# Antibody substitutions against a Shewanella HTH cro/C1-type domain-containing protein

Target sequence: MSNDVLKNIESLESQLLDSLKQLNEVKSELNRSLYKAKYQSLYEISNTAELGKLLSEFRAKERIEVSDIALHSDASRGTITRVLDDPKGTSIATVISVVEALGGKLCIVK

Starting antibody Fv: VH: EVQLVESGGGLMRPGGSLKLSCAASGFDFSEYGMSWVRQTPEKRLEWVAYIHYNGKYQYYADTEKGRFTISRDNAKNTLYLQLSSLKIEDTAMYYCVRGRRFTRHFLYWGQGTSVTVSS VL: DIKMTQSPSSMYASLGERVTFTCKASQDVDSDVSWFQQRPGKSPKTLIYRADELLDGVPSRFSGSGSGQDYSLTISSLEYEDMGVYFCLQNYDRTATFGGGTKLELK

The prefixes H: and L: mark the antibody's heavy and light chains, each numbered sequentially. Residues without a prefix belong to the target.

The site is a mostly helical surface running from Glu62 to Arg77 and from Glu100 to Gly104. It mixes acidic side chains with the nonpolar Ile64, Leu71 and Leu102. Initially, CDR-H2 meets His72 and Glu100, CDR-H3 covers Glu62, Ile64 and Leu71, and the light chain reaches Arg63, Glu65, Asp68 and Arg77.

Every structure here, and every verdict on whether binding rises, falls or holds, comes from computation rather than measurement. Each mutant is built on the running best and compared with it.

## H:R104L

What does leucine do in place of this CDR-H3 arginine? Computed binding drops sharply. H:Arg104 lies against Leu71, which might seem a natural partner for leucine, yet the model cannot place the mutant reliably. Arginine's reach or charge may matter on this acidic surface. The starting design stays.

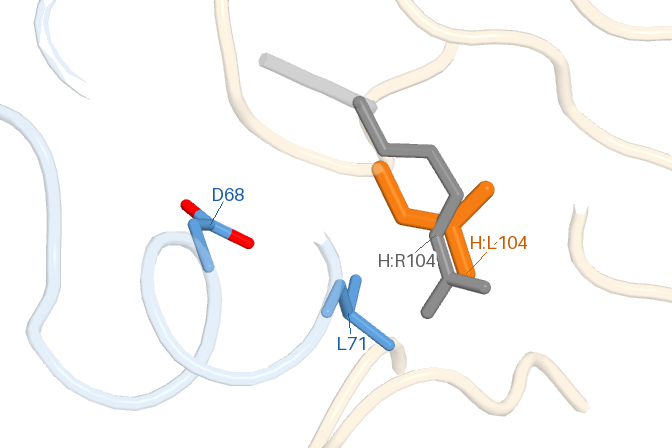
H:R104L overlaid on the earlier pose near Asp68 and Leu71, with the old side chain gray, the new one orange and target residues blue. Each close-up shows one of several predicted models, with close polar atoms joined by dashes; some don't hold up in repeat predictions, and the text doesn't count them.

## H:Y53L, H:Y57H and L:R94K

How do two CDR-H2 substitutions fare alongside one in CDR-L3? They are expected to hurt and are dropped. H:His57 and L:Lys94 preserve their predecessors' contacts, but H:Leu53 loses tyrosine's hydrogen bond to the Glu100 backbone and its packing against Glu100 and Gly103. That loss is a plausible cause, though it is not tested alone.

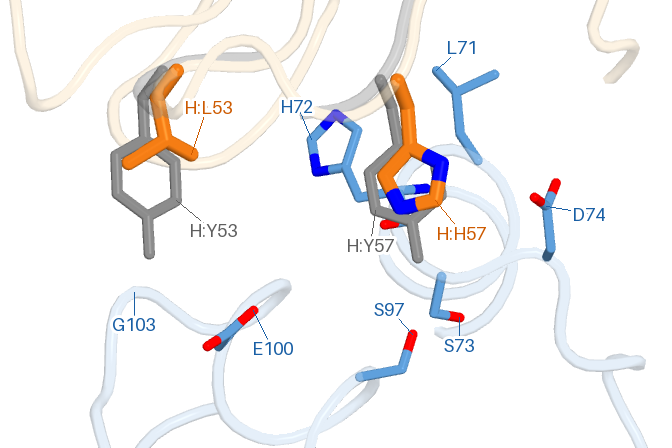
H:Y57H and H:Y53L with Leu71, His72, Ser73, Glu100 and Gly103.

## H:F102D

Can aspartate stand in for phenylalanine in CDR-H3? The mutant is far less likely to bind, by the model, and is discarded. H:Phe102 rests on Glu62, Ile64, Leu102 and Gly103, whereas the mutant has no dependable pose. A short acid probably suits neither the nonpolar patch nor the neighboring Glu62.

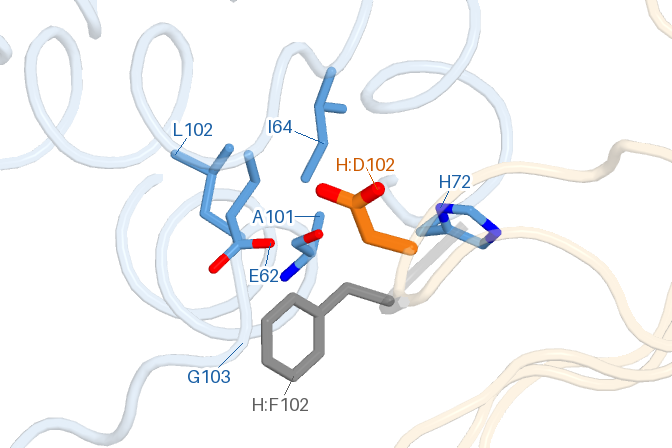
H:F102D overlaid on the earlier pose among Glu62, Ile64, Leu102 and Gly103.

## H:Y57R and L:E53Q

What follows from adding a positive charge to CDR-H2 and removing a negative one from CDR-L2? Computed binding goes up, making this the running best. H:Arg57 keeps tyrosine's contacts with His72 and Ser73 and adds a salt bridge to Asp74. L:Gln53 gives up glutamate's bridge to Arg63, and H:His52 loses its hydrogen bond to His72. Both substitutions make the antibody more positive, which may suit the acidic site.

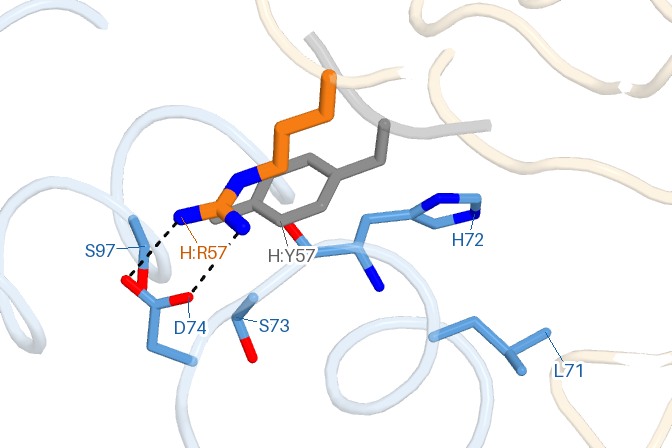
H:Y57R beside His72, Ser73 and Asp74.

## H:F102Y

Does a hydroxyl on this CDR-H3 ring matter? Computed binding holds about level, so phenylalanine stays. Tyrosine covers the same residues, Glu62, Ile64, Leu102 and Gly103, suggesting that the shared aromatic ring does the work.

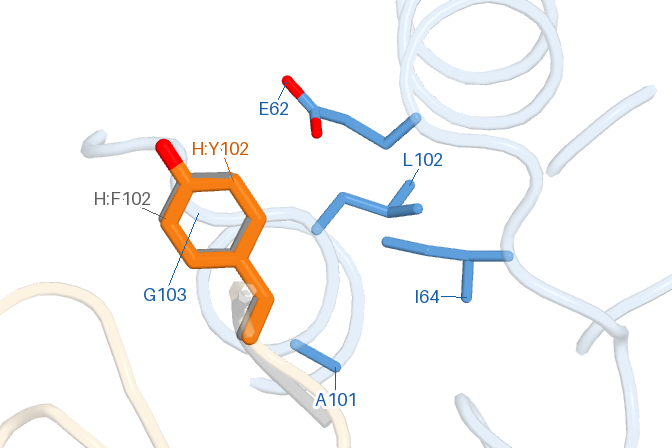
H:F102Y with Glu62, Ile64, Leu102 and Gly103.

## L:D32Y

What happens when this CDR-L1 aspartate becomes tyrosine? The substitution is expected to hurt and is not kept. L:Asp32 sits near the like-charged Asp68, while tyrosine removes that pairing and packs against Glu65, Ser67 and Asp68. These apparently favorable changes do not explain the result.

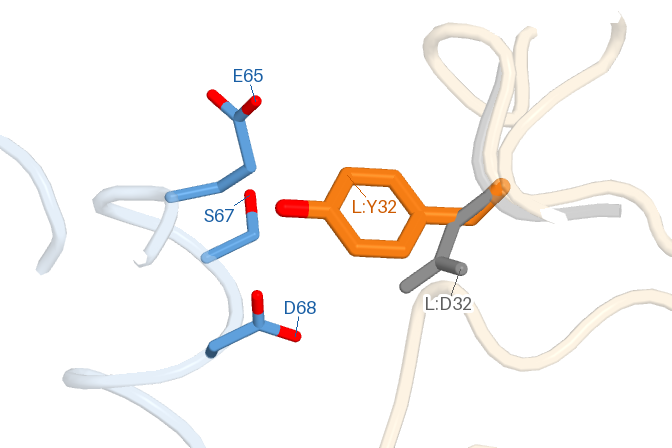
L:D32Y next to Glu65, Ser67 and Asp68.

## H:Y59W

How does a larger ring fare here in CDR-H2? The mutant is more likely to bind, by the model, and becomes the running best. Tyrosine packs on Leu71 and hydrogen-bonds to its backbone, whereas tryptophan lies against His72. L:Arg94 now bonds to the Leu71 backbone, and H:His105 to Asp68. The broader ring may improve the fit both directly and through its neighbors.

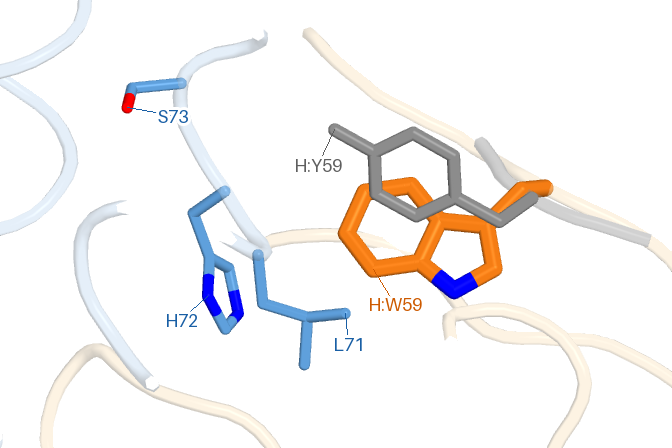
H:Y59W beside Leu71, His72 and Ser73.

## H:R101Y, H:F102L and L:D30E

What comes of changing two CDR-H3 neighbors and lengthening a CDR-L1 acid? Computed binding goes down, and none is retained. H:Tyr101 touches Glu62 but cannot form arginine's salt bridge, and H:Leu102 loses phenylalanine's contacts with Glu62 and Ile64. L:Glu30 preserves the bridge to Arg77, while H:Arg57 loses its bridge to Asp74. The thinner CDR-H3 contacts may contribute.

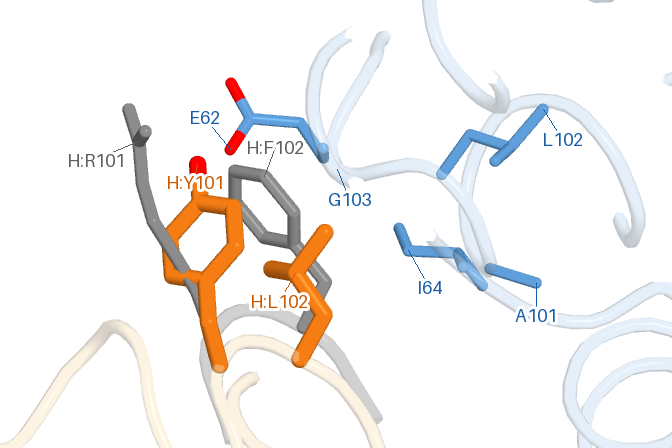
H:F102L and H:R101Y with Glu62, Ile64, Leu102 and Gly103.

## H:R57F, L:D32R and L:R94K

What if an arginine leaves CDR-H2, another enters CDR-L1, and a third becomes lysine? Predicted binding is about unchanged, so the running best stands. L:Arg32 gains a salt bridge to Asp68 and a hydrogen bond to Ser67. H:Phe57 retains only packing on His72, and L:Lys94 keeps its bridge to Asp74 but leaves Leu71. Gains and losses may cancel.

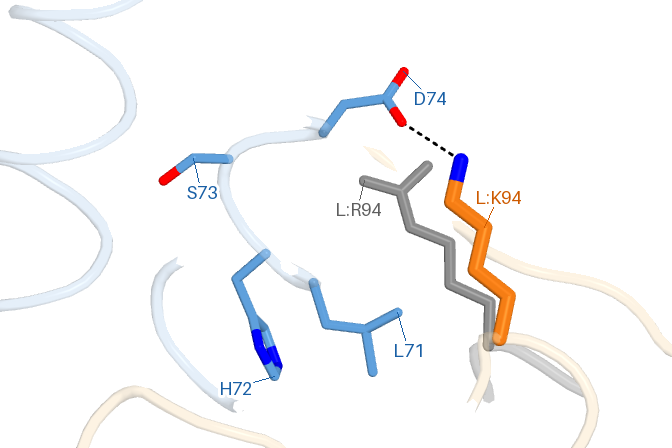
L:R94K near Leu71 and Asp74.

## H:W59Y and H:R104L

What does restoring the CDR-H2 tyrosine do when paired with leucine in CDR-H3? The pair is expected to hurt badly and is rejected. Beforehand, H:Trp59 packs on His72 and the H:Arg104 backbone bonds to it; afterward, no trustworthy pose emerges. H:R104L is the likelier cause, since it has this effect alone.

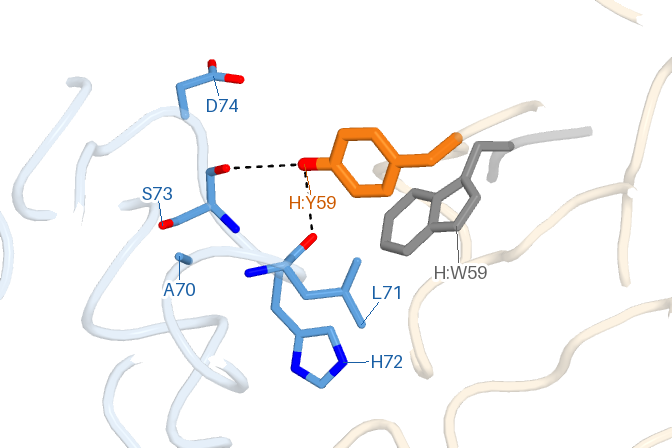
H:W59Y with Leu71, His72 and Ser73.

## H:R101I, H:R104S and L:R94K

Can three arginines in CDR-H3 and CDR-L3 be exchanged together? Computed binding falls steeply, and all three stay. They contact Glu62, His72, Leu71 and Asp74 in the running best, but the mutant's placement is uncertain. Removing two positive charges from CDR-H3, again including H:Arg104, may be responsible.

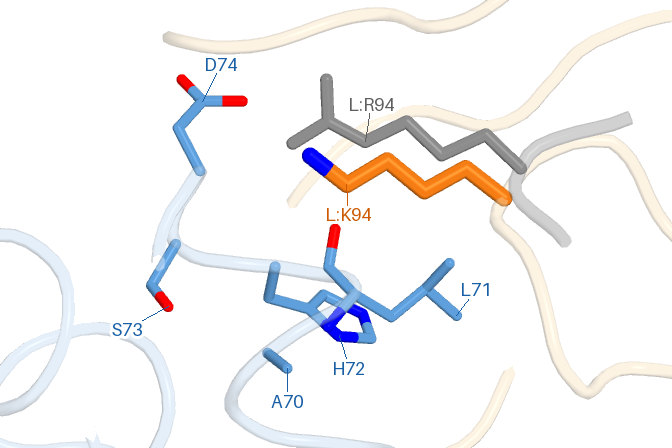
L:R94K overlaid on the earlier pose near Leu71 and Asp74.

## H:H52M, L:Y92G and L:R94K

How does methionine in CDR-H2 combine with two smaller CDR-L3 residues? The combination is expected to help and becomes the running best. H:Met52 keeps histidine's packing on His72 and also reaches Glu100, perhaps because it is flexible. L:Tyr92 only grazes Leu71, so glycine sacrifices little contact. L:Lys94 leaves Leu71 but still pairs with Asp74, which H:Arg57 releases. The H:Phe102 backbone gains a hydrogen bond to His72. No single substitution can be credited.

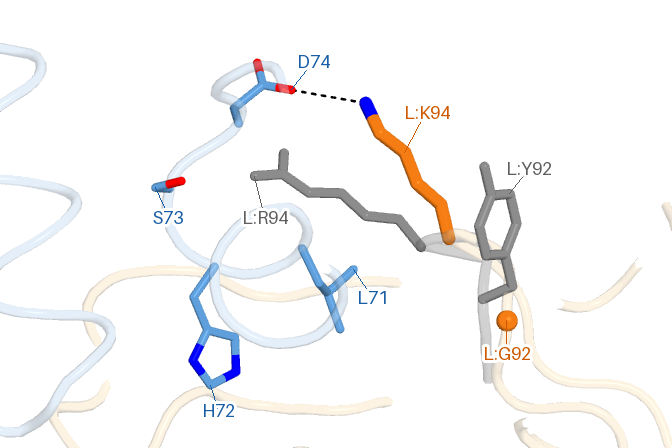
L:R94K and L:Y92G near Leu71, His72 and Asp74.

## H:M52Y, H:R101Y and H:T103N

What do two tyrosines and an asparagine bring to CDR-H2 and CDR-H3? By the model, binding becomes much less likely, so they are set aside. The original residues supply packing on His72 and Glu100, a bridge to Glu62, and packing on Ile64 and Asp68, respectively. With no credible pose for the mutant, the cause remains open.

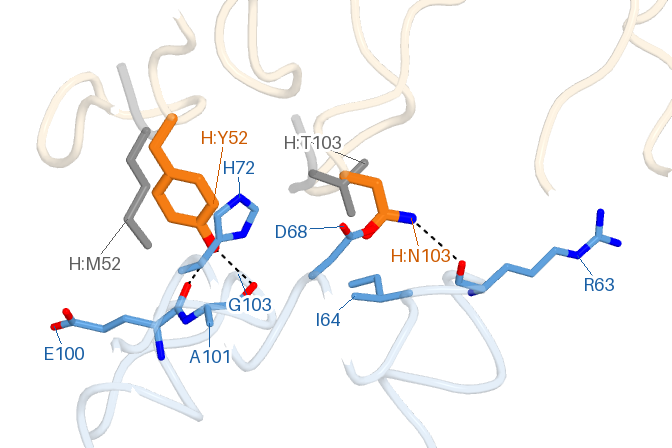
H:M52Y and H:T103N with Ile64, Asp68, His72 and Glu100.

## H:Y53D, H:R57G and H:F102L

What is the effect of shrinking three side chains across these same loops? Computed binding goes down a long way, and the running best remains. H:Asp53 loses tyrosine's hold on Glu100 and Gly103, and H:Gly57 loses arginine's bonds to the Leu71 and His72 backbones. H:Leu102 no longer reaches the target's Leu102. The bridge from H:Lys56 to Glu100 also disappears, possibly disturbed by the new acid nearby.

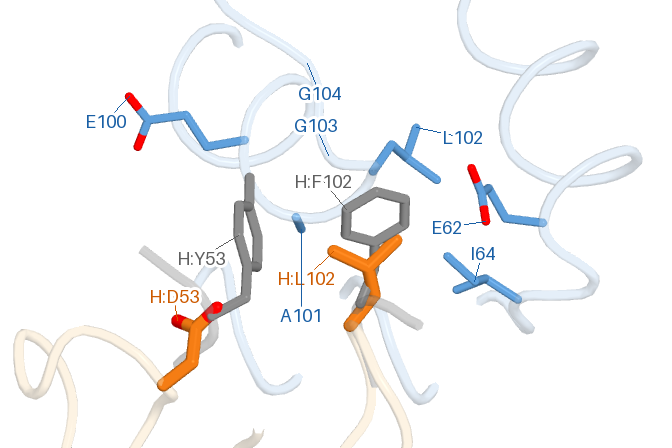
H:F102L and H:Y53D with Ile64, Glu100, Leu102 and Gly103.

## L:K94R

Does returning this CDR-L3 lysine to arginine make a difference? Computed binding stays about the same, and lysine is kept. Both form a salt bridge with Asp74, so either positive side chain appears to serve.

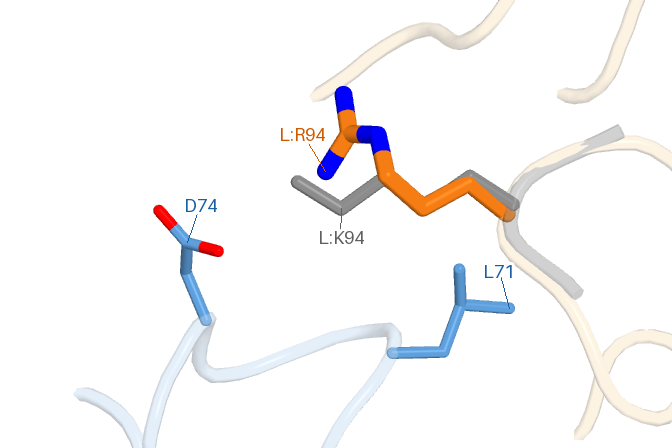
L:K94R with Leu71 and Asp74.

## The overall best design

The best design carries H:H52M, H:Y57R, H:Y59W, L:E53Q, L:Y92G and L:R94K. It is predicted to bind far better than the starting antibody, with a confidently modelled interface.

Final sequence: VH: EVQLVESGGGLMRPGGSLKLSCAASGFDFSEYGMSWVRQTPEKRLEWVAYIMYNGKRQWYADTEKGRFTISRDNAKNTLYLQLSSLKIEDTAMYYCVRGRRFTRHFLYWGQGTSVTVSS VL: DIKMTQSPSSMYASLGERVTFTCKASQDVDSDVSWFQQRPGKSPKTLIYRADQLLDGVPSRFSGSGSGQDYSLTISSLEYEDMGVYFCLQNGDKTATFGGGTKLELK

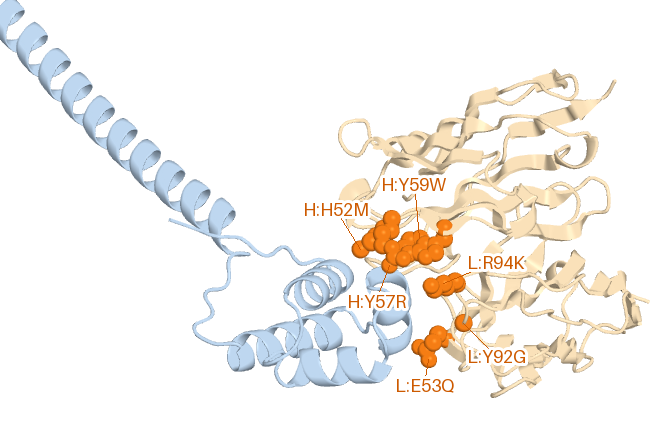
The final complex, with the target pale blue, the antibody pale orange and side chains that differ from the start as orange spheres.

## What this target wants

The predictions favor an aromatic ring, phenylalanine or tyrosine, at H:102 over Ile64, Leu102 and Gly103. They also favor keeping H:Arg104 beside Leu71, since every mutant replacing it loses a reliable pose. Around Leu71 and His72, tryptophan is preferred to tyrosine at H:59. H:Met52 and H:Arg57 fit there too, though each arrives with other substitutions.

The surrounding acids are met by positive side chains: H:Arg101 at Glu62, H:Lys56 at Glu100, L:Arg50 at Asp68, and lysine or arginine at L:94 for Asp74. H:Tyr53 adds packing and a backbone hydrogen bond at Glu100.

The model argues against aspartate at H:102, leucine at H:104 and tyrosine at L:32. Replacing H:Tyr53 or H:Arg101, or putting leucine at H:102, also looks unfavorable, although that evidence comes only from combined substitutions.